Engineer: The target is 3-oxoacyl-ACP synthase from Weeksellaceae, and the binder is a 75-residue minibinder.
Target sequence: MTKVEIKNEQVWLNNELYFEDSSGDFEIFCKNFFKSFEIDYPKFYKMDHQSKLAFLAAEILLKDENTLNENQDIALVFANRNSSLESDLKHQQSIQSADEIFPSPAVFVYTLANICLGEVSIRHQLKTENAFFISENFNEEQLKKYANYLIQKNKAKKVVLAWIDYLQGDYEAKMYLID
Starting binder sequence: MKLIESEYDKEKGLSFFRFEVGDRTISAVYRDEVPNSITYSDDALKLLEEIGDPGEFHEFLQEVREVIYEEVRKR

Modelled complex:
């Protein structure tokens, strides 16, 4: 099981420090880490914070999976923290109204939650059915059981299980490649 | 499981669904830009905890996906 973590301007691969930056600035950290891959992917600079986190973590996690040359049967199971109650209330309001409530930043955060998953799937040509769960906690042990079920029943060959969270400069990415 | 609400915001490419599952309501969002993925409200993972069996949970998610994709195709 391969594991990548990104937090505190550090990248850890299988619990060993892989990359770090001392700038104190999330955008500079992401830029410097992205440049270390030496790839031509200008779309990265236009990604939101959660998408940058997911992209960077997936580049390390999937580096040996040959995803750029062949379609791989890898499912994405992502989660992050947002209140399901708040999302339910914003959903009801956004359907009934096109006013200022609809374009609220909080509502956009919930409706944009799986964009980061989409960016990883595009980058790595992943077409297996995927899921994004809004959750207060990662619930990683429970979701690992679900990932193992998908593999054991041949619903996917491998699973990326990920927590991707960013809020006001506090961030964490944690990804597992389960096989 | 019953679909009790289905709405489409064409300008944003977002589809919103609500499902009644026993005494729970589960919300799901489909985004045209990310067709292989569905976003589920926190109540979905609470349902997984109650069910306990990942196979039964997977079958539930597959039923939801089938209903959502049928609704999307009708547009």
């Amino acid at each position: 099981m391969t594991k990548v973590e990104i937090k505190n301007e550090q990248v850890w691969l299988n619990n060993e420090l892989y990359f770090e930056d001392s700038s104190g600035d999330f955008e500079i950290f992401c830029k410097n880490f992205f440049k270390s891959f030496e790839i031509d992917y200008p779309k990265f600079y236009k990604m939101d914070h959660q998408s940058k986190l997911a992209f960077l973590a997936a580049e390390i996690l999937l580096k040996d999976e040959n995803t750029l040359n062949e379609n791989q049967d890898i499912a994405l199971v992502f989660a992050n923290r947002n209140s399901s109650l708040e999302s339910d209330l914003k959903h009801q309001q956004s359907i009934q109204s096109a006013d200022e409530i609809f374009p609220s930043p909080a509502v956009f955060v919930y409706t944009l939650a799986n964009i980061c998953l989409g960016e990883v799937s595009i980058r790595h040509q992943l077409k297996t059915e995927n899921a994004f769960f809004i959750s207060e906690n990662f619930n990683e042990e429970q979701l690992k059981k679900y990932a193992n079920y998908l593999i054991q029943k041949n619903k996917a060959k491998k699973v990326v299980l990920a927590w991707i969270d960013y809020l006001q400069g506090d961030y964490e990415a944690k990804m597992y490649l389960i096989d | 499981m019953k679909l009790i609400e289905s709405e489409y915001d064409k300008e944003k490419g977002l589809s919103f669904f609500r499902f009644e599952v026993g005494d729970r309501t589960i919300s799901a969002v489909y985004r045209d830009e990310v067709p292989n993925s569905i976003t589920y409200s926190d109540d979905a993972l609470k349902l997984l905890e109650e069910i306990g069996d990942p196979g039964e949970f997977h079958e539930f998610l597959q039923e939801v996906r089938e209903v959502i994709y049928e609704e999307v195709r009708k547009r």

Analyst: The structures and every effect on binding discussed here are computed by a prediction model; none was measured in a laboratory.

Engineer: Trial 1 is N36R. Asn36 sits in a binder loop, where its backbone pairs with the backbone of the target's Asn130. Briefly: N36R and predicted binding?

Analyst: Improves it, so N36R is carried forward into the parent. The backbone pairing with Asn130 stays. Arg36 adds a side-chain hydrogen bond to the backbone of the target's Lys127 and also rests against that residue. A likely reason is reach: arginine is longer than asparagine and has more hydrogen-bonding groups to offer.

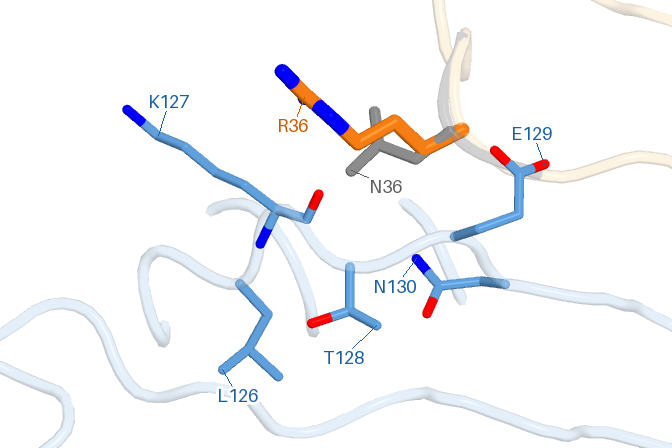
Close-up of N36R near the target's Lys127 and Asn130, with the old side chain gray, the new one orange and the target's residues blue. These views use one predicted model apiece and draw its polar contacts as dashes; some don't hold up in repeat predictions, and the text doesn't count them.

Engineer: Trial 2 pairs L14V with L45M. Leu14, on a strand, packs against the target's Thr111. Leu45, on the first helix, packs against the target's Phe133 and Leu143. Which better describes the L14V and L45M variant: a stronger predicted binder than the parent, or a weaker one?

Analyst: A stronger one, and both substitutions join the parent. Val14 still meets Thr111. Met45 keeps Phe133 and Leu143 and adds the target's Ser135 and Asn139. Methionine's long, flexible side chain may help it cover that extra ground, but the trial can't say which substitution brings the gain.

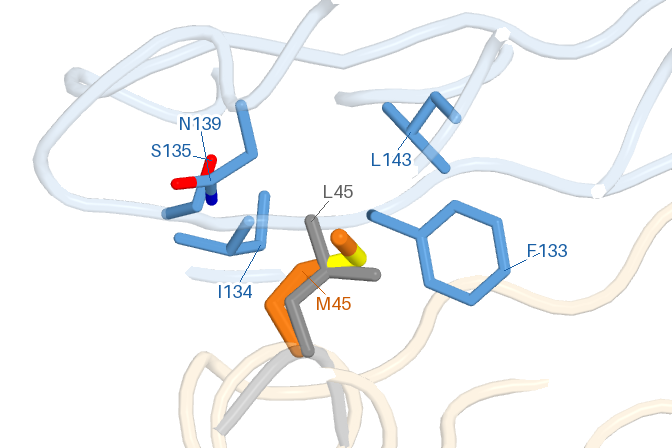
Close-up of L45M with the target's Phe133, Ser135, Asn139 and Leu143.

Engineer: Trial 3 is E33L. Glu33 lies in a loop and packs against the target's Ile115. If we swap in the E33L variant, is the binder expected to hold onto the target any differently?

Analyst: Yes, it is predicted to lose hold, so the parent stays as it was. Leu33 has no lasting contact with the target. That lost contact fits the result, but the contacts don't explain why leucine, itself greasy, fails to settle against an isoleucine.

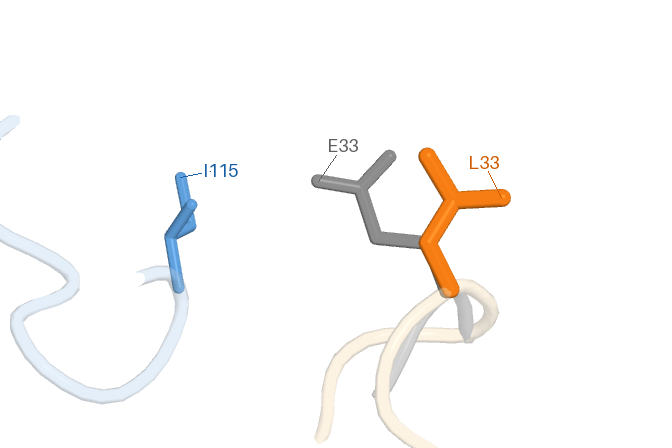
Close-up of E33L beside the target's Ile115.

Engineer: Trial 4 combines S41V and R65Y. Ser41, in a loop, only grazes the target's Tyr110 and Ile134. Arg65, on the second helix, packs against the target's Glu129 and forms a salt bridge with it. Is this variant predicted to bind the target more strongly?

Analyst: No, it appears to bind much more weakly, and the parent is kept. Val41 now packs against Tyr110, but Tyr65 has no stable contact with the target. Nearby, the binder's Tyr69 also loses its hydrogen bond to Glu129. Tyrosine can't replace arginine's positive charge beside a glutamate, which probably contributes. S41V could share the blame, since the two were changed together.

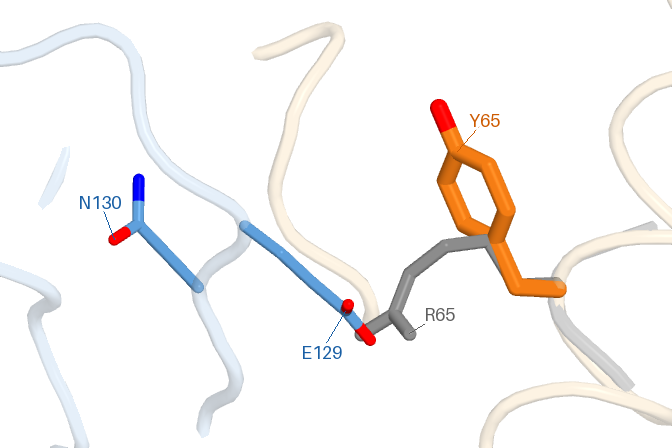
Close-up of R65Y with the target's Glu129 and Asn130.

Engineer: Trial 5 joins K12R and F60I. Lys12, in a loop, hydrogen-bonds to the target's His91 and packs against His91 and Phe108. Phe60, on the second helix, has no steady contact with the target. Is this pair a gain-of-affinity change, by prediction?

Analyst: No, predicted affinity is essentially unchanged, so the parent stands. Arg12 merely skims His91 and Phe108, and Ile60 remains out of contact. The hydrogen bond to His91 seems to add little, perhaps because arginine keeps the positive charge.

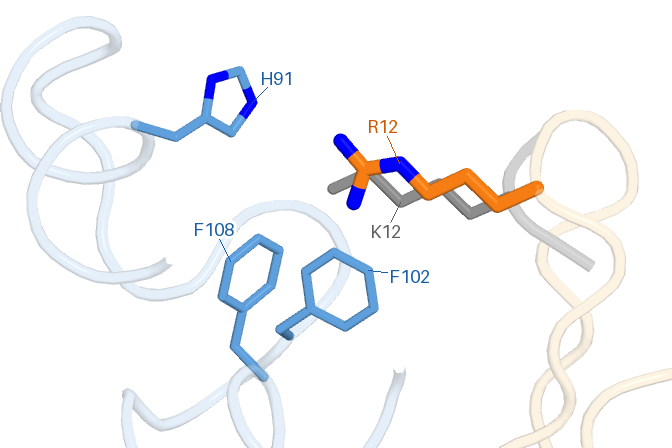
Close-up of K12R with the target's His91, Phe102 and Phe108.

Engineer: Trial 6 pairs F16Y with S41P. Phe16, on a strand, packs against the target's Val107. Ser41 has the same glancing contacts with Tyr110 and Ile134 as before. Briefly: F16Y with S41P, and predicted binding?

Analyst: Impairs it, and the parent is retained. Yet the contacts look richer: Tyr16 packs against Val107 and Thr111, and Pro41 against Tyr110. They don't explain the loss. Proline's rigidity could strain the loop, but that is only a possibility, and the trial doesn't separate the two substitutions.

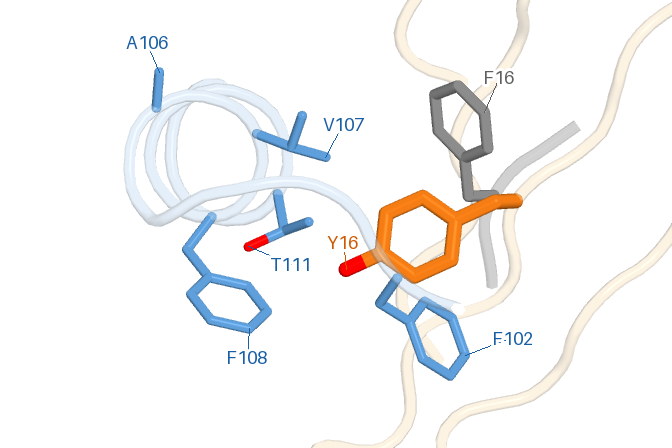
Close-up of F16Y near the target's Val107 and Thr111.

Engineer: Trial 7 puts F16Y together with K12R. The old contacts are Phe16 on Val107, and Lys12 on His91 and Phe108, with its hydrogen bond to His91. Which better describes this variant: a stronger predicted binder than the parent, or a weaker one?

Analyst: Neither; it is predicted to bind about equally well, and the parent doesn't change. Tyr16 again reaches Val107 and Thr111, while Arg12 has only passing contact with His91, Ile95 and Phe108. Tyrosine keeps the aromatic ring, which may be why it is tolerated. This makes S41P the likelier burden in trial 6, though not a proven one.

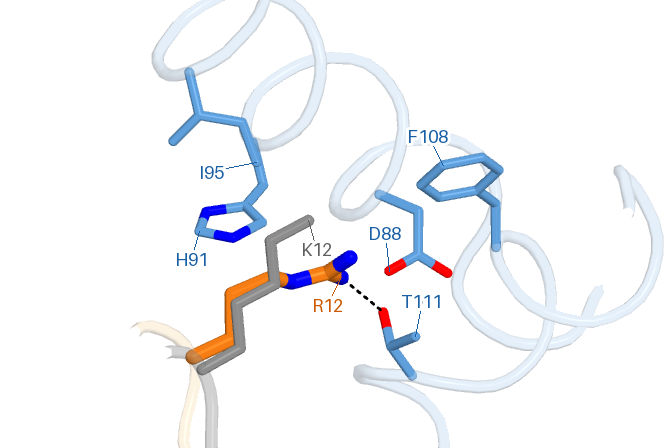
Close-up of K12R with the target's Asp88, His91, Ile95, Phe108 and Thr111.

Engineer: Trial 8 is R36M. Arg36 hydrogen-bonds through its side chain to the backbone of the target's Lys127, packs on that residue, and pairs backbone to backbone with Asn130. If we swap in R36M, is the binder expected to hold on any differently?

Analyst: Yes, it is predicted to lose hold, and Arg36 stays in the parent. Met36 keeps a hydrogen bond from its own backbone to Asn130, but both contacts with Lys127 go. Methionine is long enough to reach out, but it can't supply arginine's hydrogen bonds, which is the probable cause.

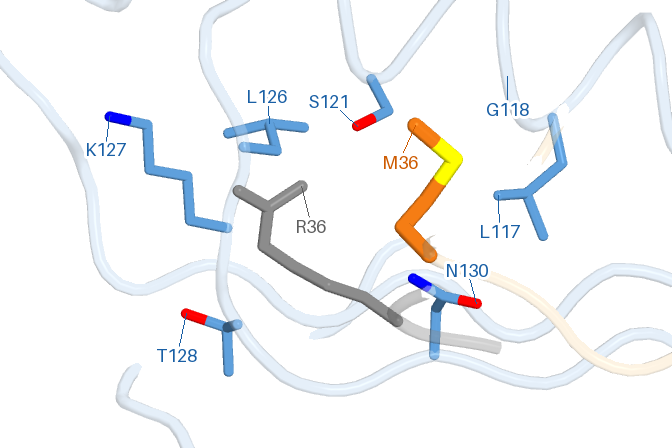
Close-up of R36M with the target's Lys127 and Asn130.

Engineer: Trial 9 is H58A. His58, on the second helix, hydrogen-bonds to the target's Tyr146 and packs against Tyr146, Tyr149, Leu150 and Lys155. Is the H58A variant predicted to bind the target more strongly?

Analyst: No, it appears comparable, and the parent remains. Ala58 still touches Tyr146 and Tyr149 but gives up the hydrogen bond, Leu150 and Lys155. The likely reading is that those extra contacts contribute little, despite their number.

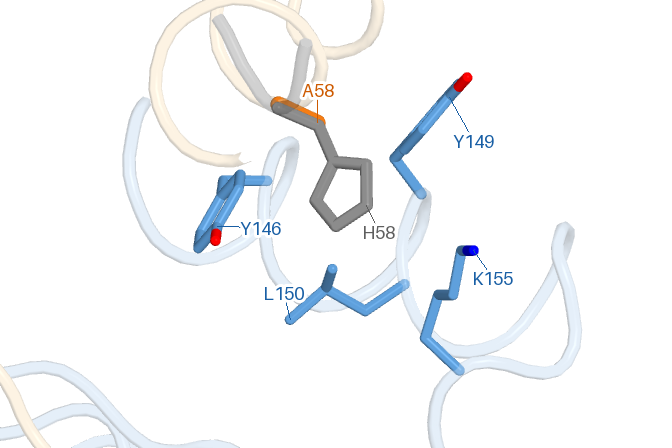
Close-up of H58A with the target's Tyr146, Tyr149, Leu150 and Lys155.

Engineer: Trial 10 combines V34L and E49D. Val34, in a loop, packs against the target's Asn114 and Ile115. Glu49, on the first helix, packs against the target's Gln142. Is this a gain-of-affinity pair, by prediction?

Analyst: No, it reduces predicted affinity, so neither substitution is kept. Leu34 holds Asn114 but trades Ile115 for Gly118. Asp49 makes only marginal contact with Asn139 and Gln142, as its shorter side chain might suggest. How the loss divides between the two is unknown.

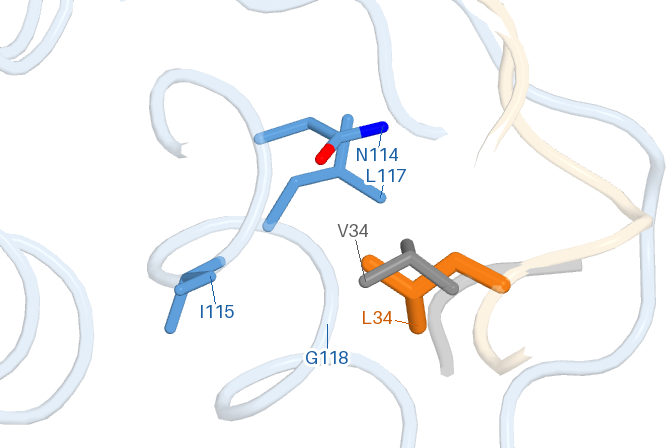
Close-up of V34L with the target's Asn114, Ile115 and Gly118.

Engineer: Trial 11 is K12R by itself, again replacing the lysine that hydrogen-bonds to His91 and packs on His91 and Phe108. Briefly: K12R alone and predicted binding?

Analyst: No real effect, and the parent keeps Lys12. Arg12 lightly brushes Phe102, Phe108 and Thr111. With nothing else changed, this supports the earlier inference that the His91 hydrogen bond matters little.

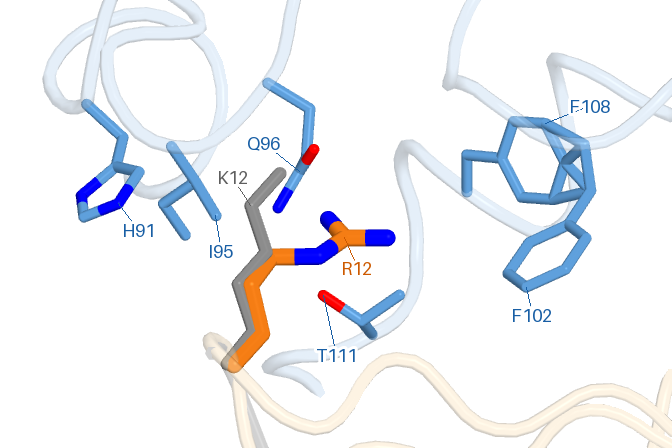
Close-up of K12R with the target's His91, Phe102, Phe108 and Thr111.

Engineer: Trial 12 is T39F. Thr39 sits on the strand running alongside the target, hydrogen-bonds to the target's Asn114, and packs against Phe132 and Ile134. Which better describes T39F: a stronger predicted binder than the parent, or a weaker one?

Analyst: A much weaker one, so Thr39 stays. Phe39 packs against Ala113, Asn114, Phe132 and Ile134, which is more surface than before, but the hydrogen bond is gone. Contacts made by the binder's Val29, Arg31 and Val34 are lost too. Phenylalanine is probably too bulky here, and it has no hydroxyl.

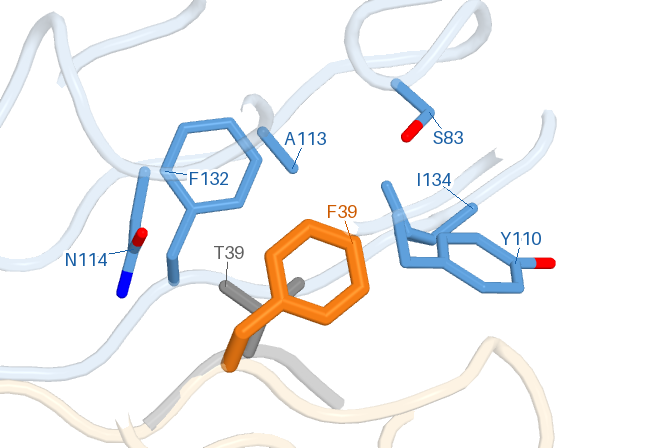
Close-up of T39F with the target's Ala113, Asn114, Phe132 and Ile134.

Engineer: Trial 13 pairs M45L with V67I. Met45 packs against the target's Phe133, Ser135, Asn139 and Leu143. Val67, on the second helix, has no steady contact with the target. If we swap in this variant, is the binder expected to hold on any differently?

Analyst: Not really; the prediction is about the same, and the parent is unchanged. Leu45 keeps Phe133 and Leu143 but drops Ser135 and Asn139, and Ile67 stays out of contact. The greasy part of the contact is probably what counts at 45. It also leaves open how much L45M contributed in trial 2.

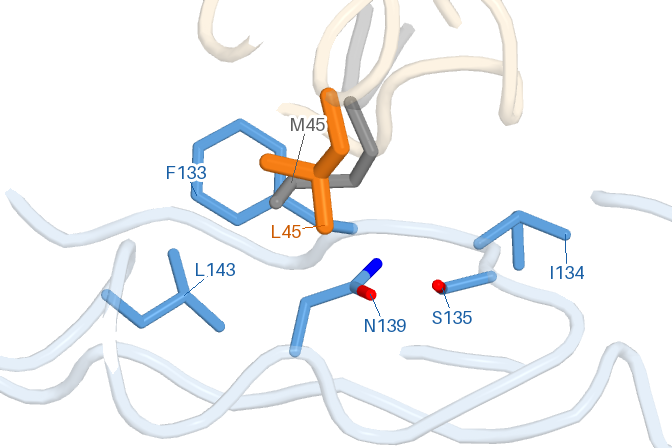
Close-up of M45L with the target's Phe133, Ser135, Asn139 and Leu143.

Engineer: Trial 14 combines R36K and S37D. Arg36 has its Lys127 contacts and its backbone pairing with Asn130. Ser37, next along, hydrogen-bonds to the target's Asn114 and packs against Leu117 and Asn130. Is this variant predicted to bind more strongly?

Analyst: No, it appears to bind more weakly, and the parent is kept. Lys36 retains the backbone pairing and packs on Lys127 and Glu129, but its side chain hydrogen-bonds to Ser121 instead of the Lys127 backbone. Asp37 hydrogen-bonds to Asn130, still touches Leu117, and loses Asn114. Lysine keeps the charge but has fewer hydrogen-bonding groups than arginine, which may matter; S37D may be equally responsible.

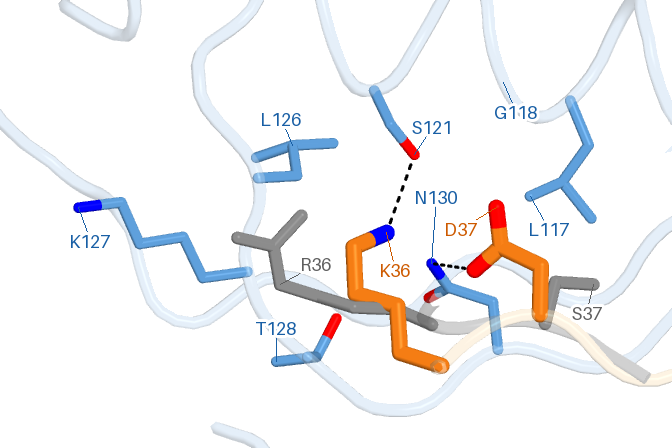
Close-up of R36K and S37D with the target's Leu117, Ser121, Lys127 and Asn130.

Engineer: Trial 15 pairs D42S with E49L. Asp42, at the first helix, pairs through its backbone with the target's Ile134 and packs against Ser135. Glu49 packs against Gln142. Is this a gain-of-affinity pair, by prediction?

Analyst: No, predicted affinity is about the same, so the parent stands. Ser42 keeps the backbone pairing but loses Ser135, while Leu49 packs against Asn139 and Gln142. Neither acidic side chain seems essential, perhaps because neither forms a salt bridge with the target, though two opposing effects could also cancel.

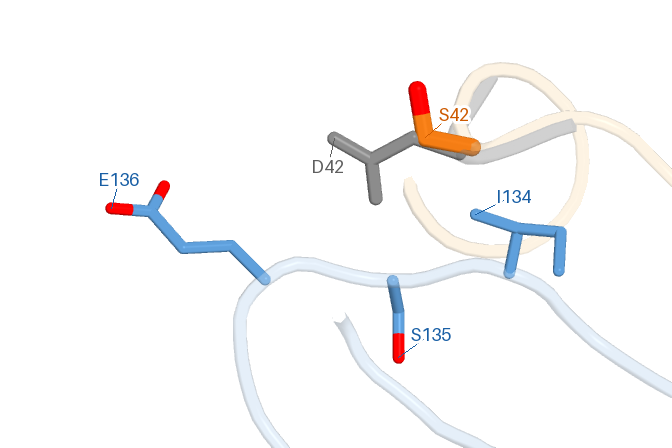
Close-up of D42S with the target's Ile134, Ser135 and Glu136.

Engineer: Which design comes out best overall?

Analyst: The parent formed in trial 2, carrying N36R, L14V and L45M. It is predicted to bind far more strongly than the starting design.
Best binder sequence: MKLIESEYDKEKGVSFFRFEVGDRTISAVYRDEVPRSITYSDDAMKLLEEIGDPGEFHEFLQEVREVIYEEVRKR

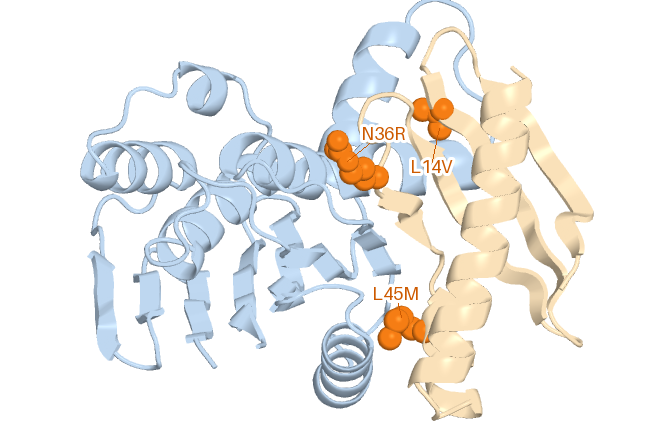
The whole final complex, with the target pale blue, the binder pale orange, and the side chains that differ from the start shown as orange spheres.

Engineer: What does this target want from a binder?

Analyst: The predictions favor a strand, roughly residues 36 to 42, whose backbone pairs with the target's Asn130, Phe132 and Ile134. Position 36 wants arginine: asparagine and methionine each do worse, and lysine does worse alongside S37D. Position 39 wants a small side chain that can hydrogen-bond, such as threonine, and a bulky aromatic there is the clearest thing to avoid.

Around that strand, keep Glu33 rather than leucine. Arginine at 65 suits the target's Glu129, though its value was tested only together with S41V. Leave Ser41 and Val34 alone too, with similar doubt, because their substitutions came in pairs.

The first helix should set a greasy side chain at 45 against the target's Phe133 and Leu143; leucine or methionine may serve. Tyr40, Ala44, Phe57 and Leu61 also meet Phe133, but no trial changes them.

Other positions look forgiving: 12 accepts lysine or arginine, 58 histidine or alanine, and 16 probably phenylalanine or tyrosine. The broader lesson is that more contacts don't guarantee stronger predicted binding: T39F gains surface and loses badly, while H58A sheds contacts at little cost.